The target is a thioesterase superfamily protein from Beijerinckia.

Target sequence: MNLWFRLLNIVLGSLVRRRLTFEEQSILLFRVMPHDLDLNVHMNNARYLALMDLGRIDFLLRSGVWRRVRKLGGHAVVGGLLVRFRRPLAPFQAVTLTTECVYWDEKWVYFSHQMKSAGRLVCLTVARTAFIRDGVVLPPHEVIPKEISSRSVPDWITQWSDLDGSFAGQLA

Starting minibinder: HHHRPSVTITYDSDDLDDRMKAALERVVRRAAKVDNDLTEDVVELAFRLLLESNGYKVKDVKVTKDGNTLTVVLKVTR

The two are predicted to dock like this:
Amino acid sequence: MNLWFRLLNIVLGSLVRRRLTFEEQSILLFRVMPHDLDLNVHMNNARYLALMDLGRIDFLLRSGVWRRVRKLGGHAVVGGLLVRFRRPLAPFQAVTLTTECVYWDEKWVYFSHQMKSAGRLVCLTVARTAFIRDGVVLPPHEVIPKEISSRSVPDWITQWSDLDGSFAGQLA
Amino acid sequence: HHHRPSVTITYDSDDLDDRMKAALERVVRRAAKVDNDLTEDVVELAFRLLLESNGYKVKDVKVTKDGNTLTVVLKVTR
């Protein structure tokens, strides 16, 4: 129940926060509530991912990218996650979630999510996101402003793609 | 009257309970207080989040702003 109002307040709050350029960061503030915790008094892993979804939503809404995706009839899907948990979160702990685009190519947009509390890293995630229309990929260049150039690919993204291919080939 | 946009929600479902209707109306009224070009996208997303989390399948949400009127046409099933 309380997760609902948090989600709605963040989405509706996008209307009162200033617009973002695609090169800026979404910054959201949360407080850990008792309902976020499991029986071991630490944040449930699914709750980390749900909060990060809101970070991406806030970024896409305020940057104008979501509107471009929706005008083309598209939706966003997450096609992969790298997650590194560093520190647990205790009840009522204040958390800052920072979301930004770190790279994009002809298919994927990569978002980093950093959760920090008291200046210390709690969780670091990279979400590999695609925009899809009728089962077909919408290339990011159709929805990202044309004046924005992607960067050279980081080595770890190439390594991730190679690992992902090996992983899927062996387990499929 | 120039401080209060009109809000209309049209439901294509008999199964929405009164609590859900009230919650959806509250979303629209909060969004309507802000004059922002993102309103249509935010309302659509908020509706999907609220409905899907309460067991509804959202077939379509169409949000249109026309002058002072914010209209939502909603198709849902259980």

All structures and binding outcomes here are computer predictions, not measurements.

Round 1 made the change V27->I in the binder's first helix, where valine lay against target L8. Predicted binding was on par with that of the template, meaning the best design so far. Isoleucine rested on target L12 instead, apparently trading one hydrophobic contact for another. The change was not kept.

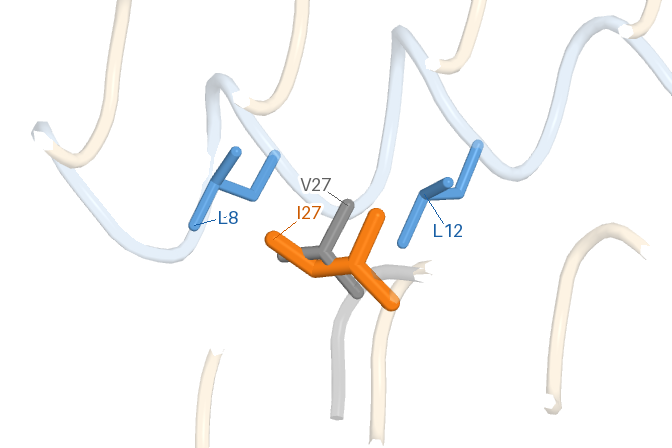
V27->I near target L8 and L12, with the old side chain gray, the new one orange and target residues blue. These views use one predicted model apiece and draw its polar contacts as dashes; the text follows the consensus of the predictions, so the two can differ.

Round 2 tried T39->I/D41->N/A46->L in the second helix. T39 grazed target L15, D41 formed a salt bridge with target R67, and A46 barely reached target L8 and V11. Predicted affinity was similar to the template's, and the changes were dropped. L46 met target W4, L7, V11 and L12, while N41 moved to target R70. The added packing may have offset the salt bridges lost at binder positions 37 and 41.

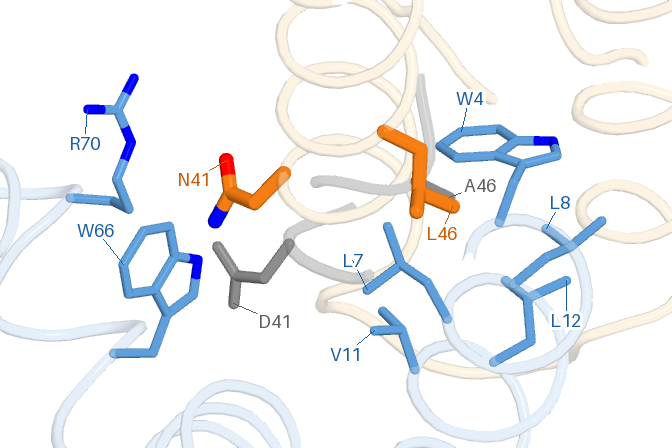
A46->L and D41->N with target W4, L7, V11, L12 and R70.

Round 3 introduced A31->R/L45->M. A31 skimmed target L12 and L15, and L45 sat against target I57 and L61. We'd expect this variant to bind far more weakly, so the template stood. No reliable pose emerged. A long, charged side chain facing two leucines is a plausible cause, though methionine may have contributed.

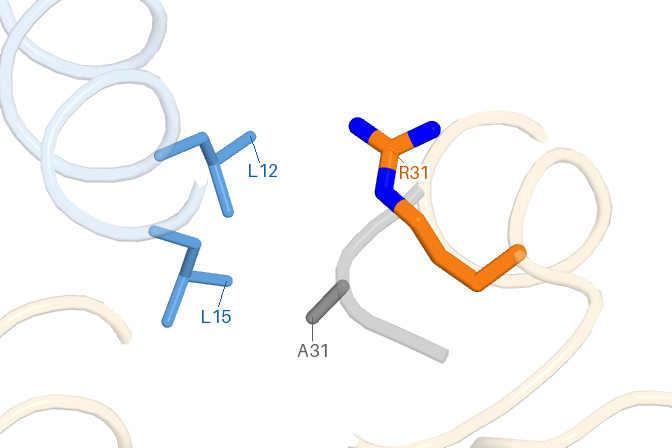
A31->R, overlaid on the template's pose, near target L12 and L15.

Round 4, L45->S/L49->E, replaced the same L45 and a leucine that lightly touched target V11. Predicted binding was far worse, and both changes were discarded. The complex could not be placed with confidence. Polar groups probably suited this hydrophobic face poorly.

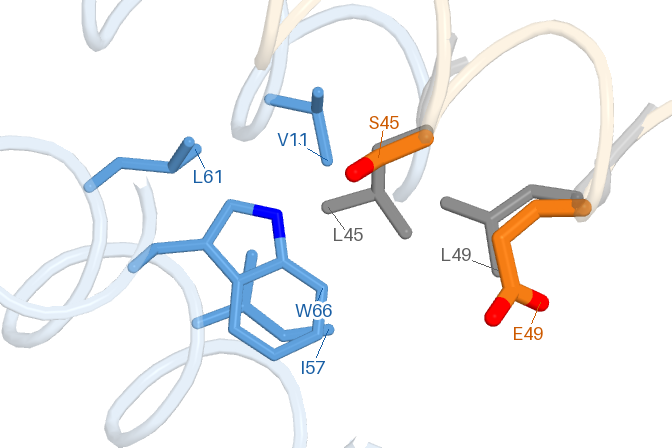
L45->S/L49->E, overlaid on the template's pose, with target V11, I57, L61 and W66.

Round 5 tested R30->N/V42->M. R30 hydrogen-bonded to target N9 and leaned on L12, while V42 nestled among target V11, L12, L15 and L61. Modelled affinity fell far below the template's, and neither was kept. The pose was uncertain, but methionine may have overfilled the valine's snug site.

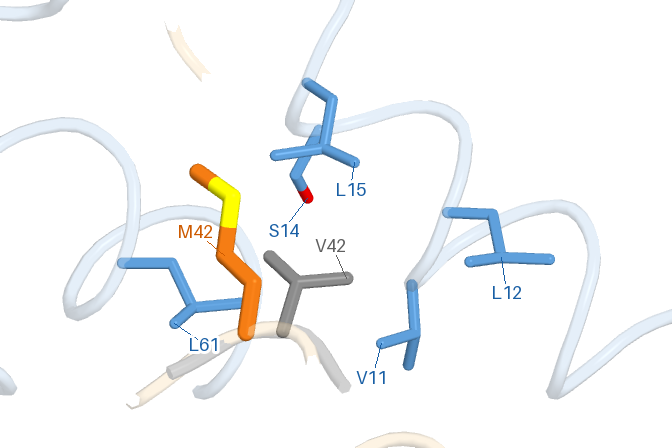
V42->M, overlaid on the template's pose, among target V11, L12, L15 and L61.

Round 6 combined V27->I/D37->E/L38->Q. V27 touched target L8, D37 in the binder's loop paired with target R19 and R67, and L38 lay along target R19. We'd expect binding about as strong as that of the template, which stayed. E37 preserved both salt bridges, presumably because it retained the charge. Q38 made only glancing contacts, and binder D41 lost target R67.

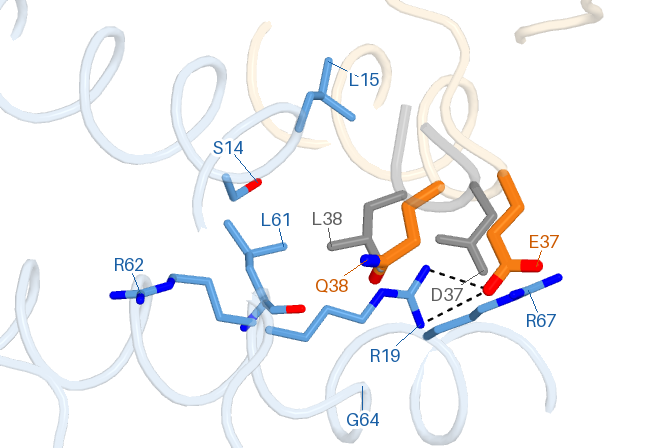
D37->E and L38->Q near target L15, R19, L61 and R67.

Round 7 made D37->E/L38->N/S53->G, altering the same two arginine contacts and a serine that brushed target W4. Predicted binding was again level, and nothing was carried forward. E37 held both salt bridges, N38 only grazed target L15 and R67, and G53 stayed marginal. Leucine at 38 seemed dispensable.

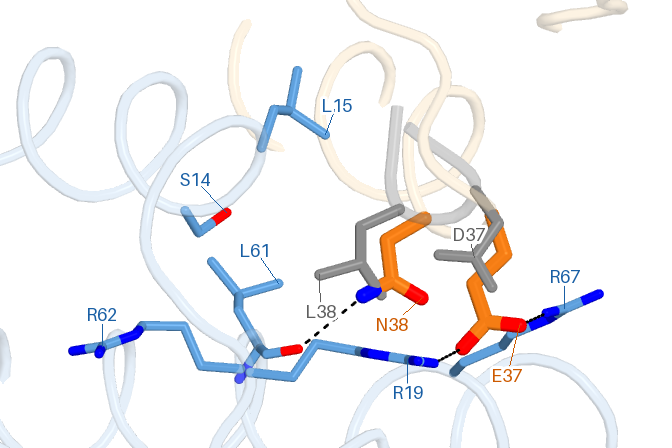
D37->E and L38->N near target L15, R19 and R67.

Round 8 tried R30->Y/A31->I, replacing the arginine on target N9 and L12 and the alanine beside target L12 and L15. Computed affinity was lower, so the template remained. With no dependable pose, crowding by the branched isoleucine is only a guess.

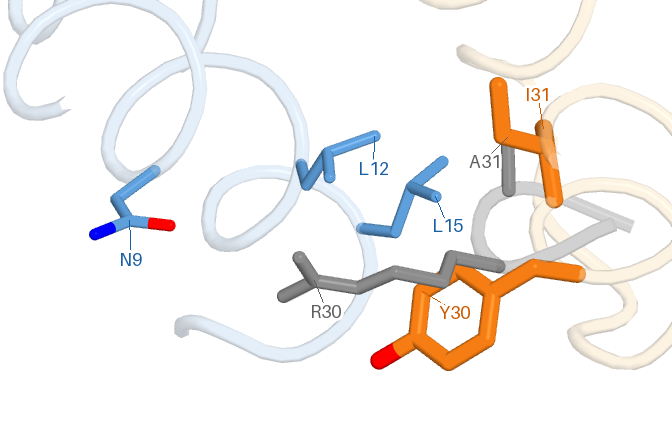
R30->Y/A31->I with target N9, L12 and L15.

Round 9 introduced L38->N/D41->V/S53->G. L38 rested on target R19, D41 paired with target R67, and S53 barely met target W4. We'd expect far stronger binding, and this variant became the template. N38 hydrogen-bonded to target R67 and the backbone of L61, while V41 packed against target W66, R67 and R70.

The other two changes had brought no gain alongside D37->E in round 7, which points to V41, perhaps working with N38. Valine can cover tryptophan and the hydrocarbon stems of arginines, which may have been worth more than an exposed salt bridge. Elsewhere, binder R30 lost its hydrogen bond to target N9.

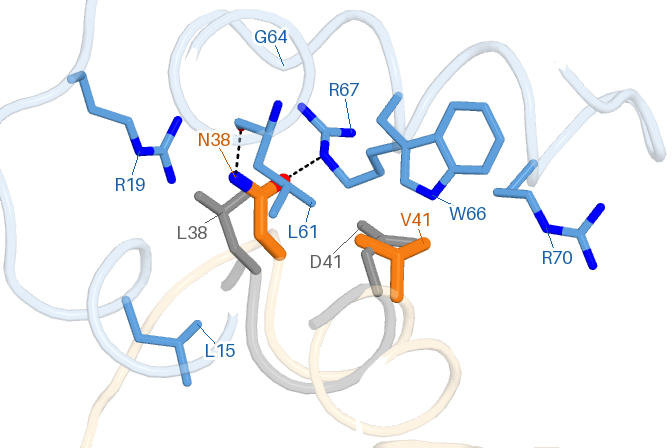
L38->N and D41->V with target L61, W66, R67 and R70.

Round 10 tested E44->K/A46->R. E44 formed a salt bridge with target R70, and A46 lay just within reach of target L8, V11 and L12. Predicted binding was far worse than the new template's, and both were dropped. No trustworthy pose was found. Lysine likely repelled target R70, and arginine would have put a charge among hydrophobic side chains.

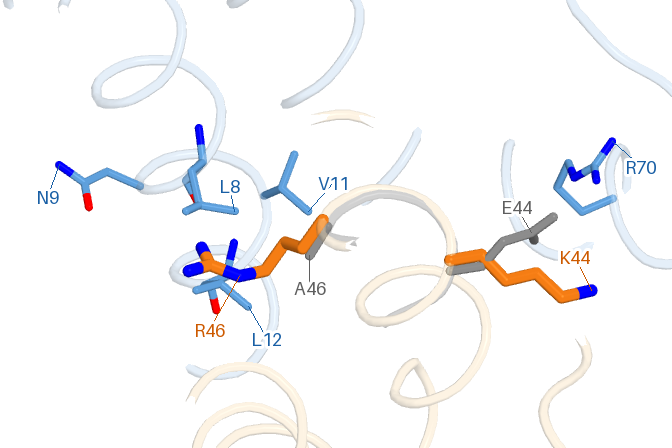
E44->K/A46->R, overlaid on the template's pose, with target L8, V11, L12 and R70.

Round 11 made R30->F, where arginine by now only brushed target L12. Predicted affinity was higher, and the variant became the template. Phenylalanine packed against that leucine, probably covering it better than a flexible, charged side chain had. The similar tyrosine in round 8 had come with A31->I, on an earlier template.

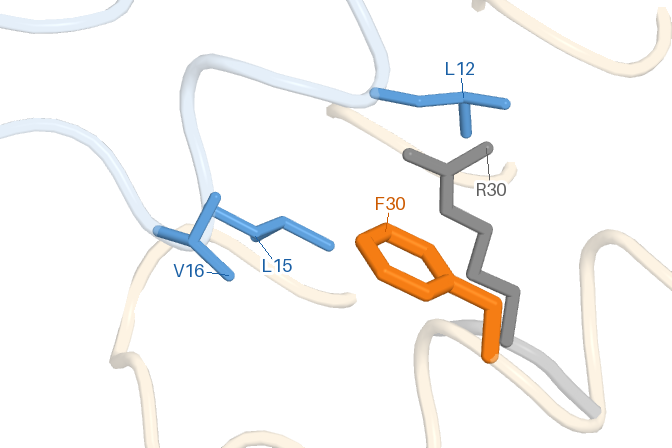
R30->F beside target L12, L15 and V16.

Round 12 tried F30->L/A31->L/D37->E. F30 covered target L12, A31 skimmed target L15, and D37 paired with target R19 and lay against R67. We'd expect far weaker binding, so the template was retained. L31 pressed on target L12 and L15, but L30 made no lasting contact and binder V27 lost L12. E37 bridged both arginines and had been tolerated before, so the first-helix changes were the likelier cause.

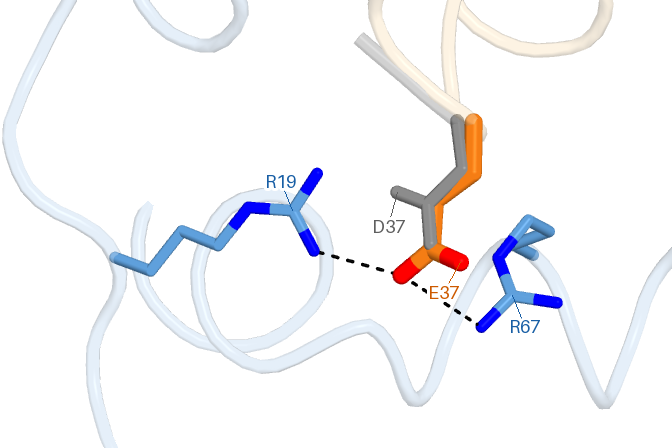
D37->E with target R19 and R67.

Round 13 made V27->Y, at a valine that now sat on target L12. Predicted binding was worse, and the change was discarded. Tyrosine reached both target L8 and L12, so the contacts did not explain the decline.

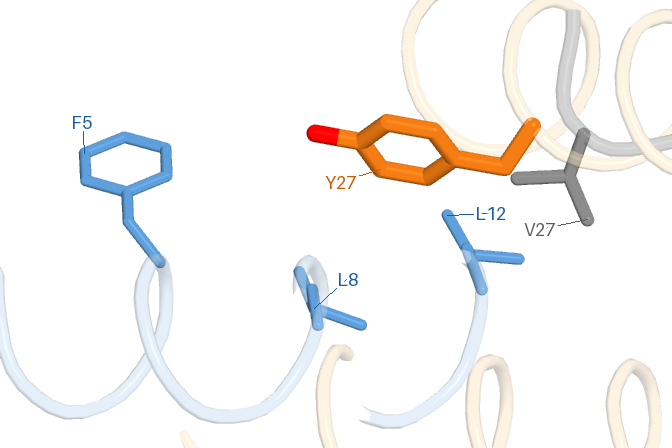
V27->Y near target F5, L8 and L12.

Round 14, E44->L/L45->A, altered the salt bridge to target R70 and a leucine now resting on target V11. Modelled affinity was lower, and the template stood. L44 found no stable partner and A45 barely reached V11. Losing the charge pair, the packing or both could account for this.

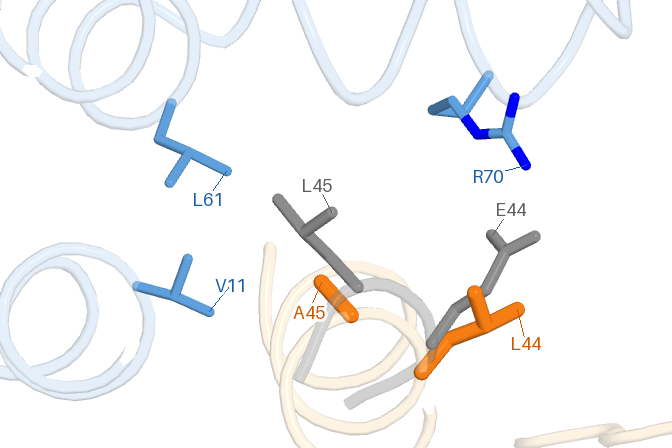
E44->L/L45->A with target V11, L61 and R70.

Round 15 tested A31->M, at the alanine grazing target L15. We'd expect this variant to bind far more weakly, and it was not kept. Methionine contacted target L12 and L15, but binder V27 and F30 both came off L12. A large residue here probably wedged the first helix away, consistent with every round that enlarged position 31.

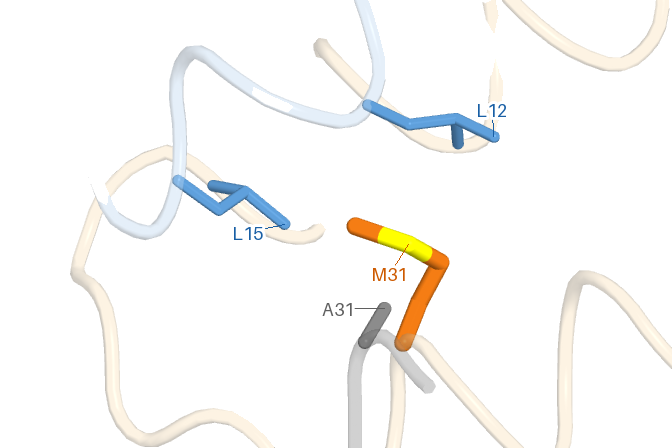
A31->M against target L12 and L15.

Round 16 introduced N38->D/L49->T/L50->A. N38 hydrogen-bonded to target L61 and R67, L49 touched target W4 and L7, and L50 touched target L8. Predicted binding matched that of the template, which stayed. D38 exchanged those hydrogen bonds for salt bridges to target R19 and R67. T49 added target L8, while A50 kept only faint contacts, so gains and losses may have cancelled.

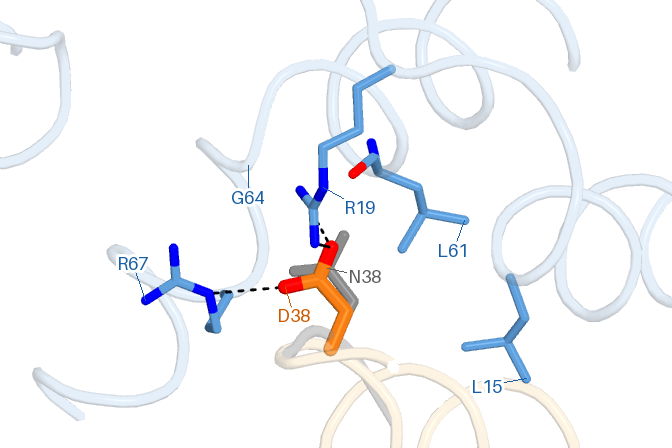
N38->D with target R19, L61 and R67.

Round 17 combined V27->I/L49->T. V27 lay on target L12, and L49 on target W4 and L7. Predicted affinity was higher, making this the template. I27 stayed on L12 and T49 met target W4, L7 and L8, while binder A46 gained target L12 and binder L50 gained W4. The smaller threonine may have let the helix settle closer, but neither change was tested alone on this template.

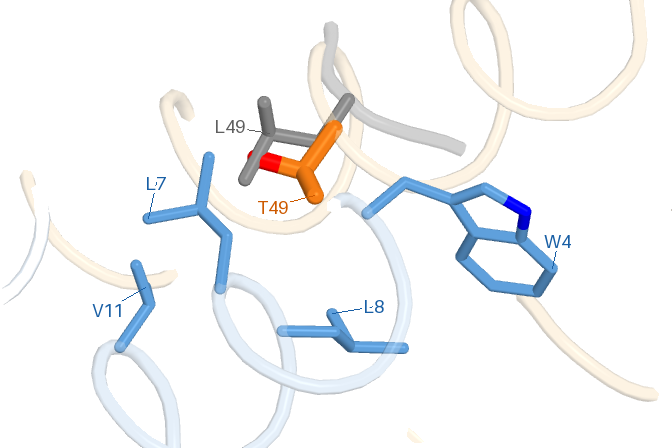
L49->T with target W4, L7, L8 and V11.

That variant was the best overall. It carried V27->I/R30->F/L38->N/D41->V/L49->T/S53->G, had a confidently modelled interface, and was predicted to bind far better than the starting design.

Final sequence: HHHRPSVTITYDSDDLDDRMKAALERIVRFAAKVDNDNTEVVVELAFRTLLEGNGYKVKDVKVTKDGNTLTVVLKVTR

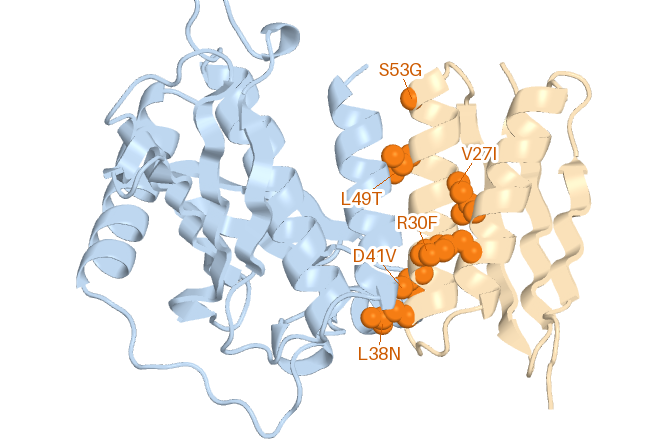
The final complex, with the target pale blue, the binder pale orange and side chains that differ from the start as orange spheres.

The predictions favored closely fitted, mostly hydrophobic cover for the target helix bearing W4, L7, L8, V11, L12, L15 and V16. The binder supplied it through I27, F30, V34, V42, L45, A46, T49 and L50, with N36 hydrogen-bonding to the backbone of target L15. Around target R19, R67 and R70, they favored a mixture: acids at binder positions 37 and 44, asparagine or possibly aspartate at 38, and nonpolar valine at 41, which also reached target W66.

The clearest things to avoid were anything larger than alanine at binder position 31 and tyrosine at 27. Replacing V42 or L45, removing the acid at 44, or placing a charge at 46 or 49 was also disfavored, though only in combination with other changes. Added contacts did not reliably improve predicted binding, particularly when they cost neighboring residues their hold on target L12.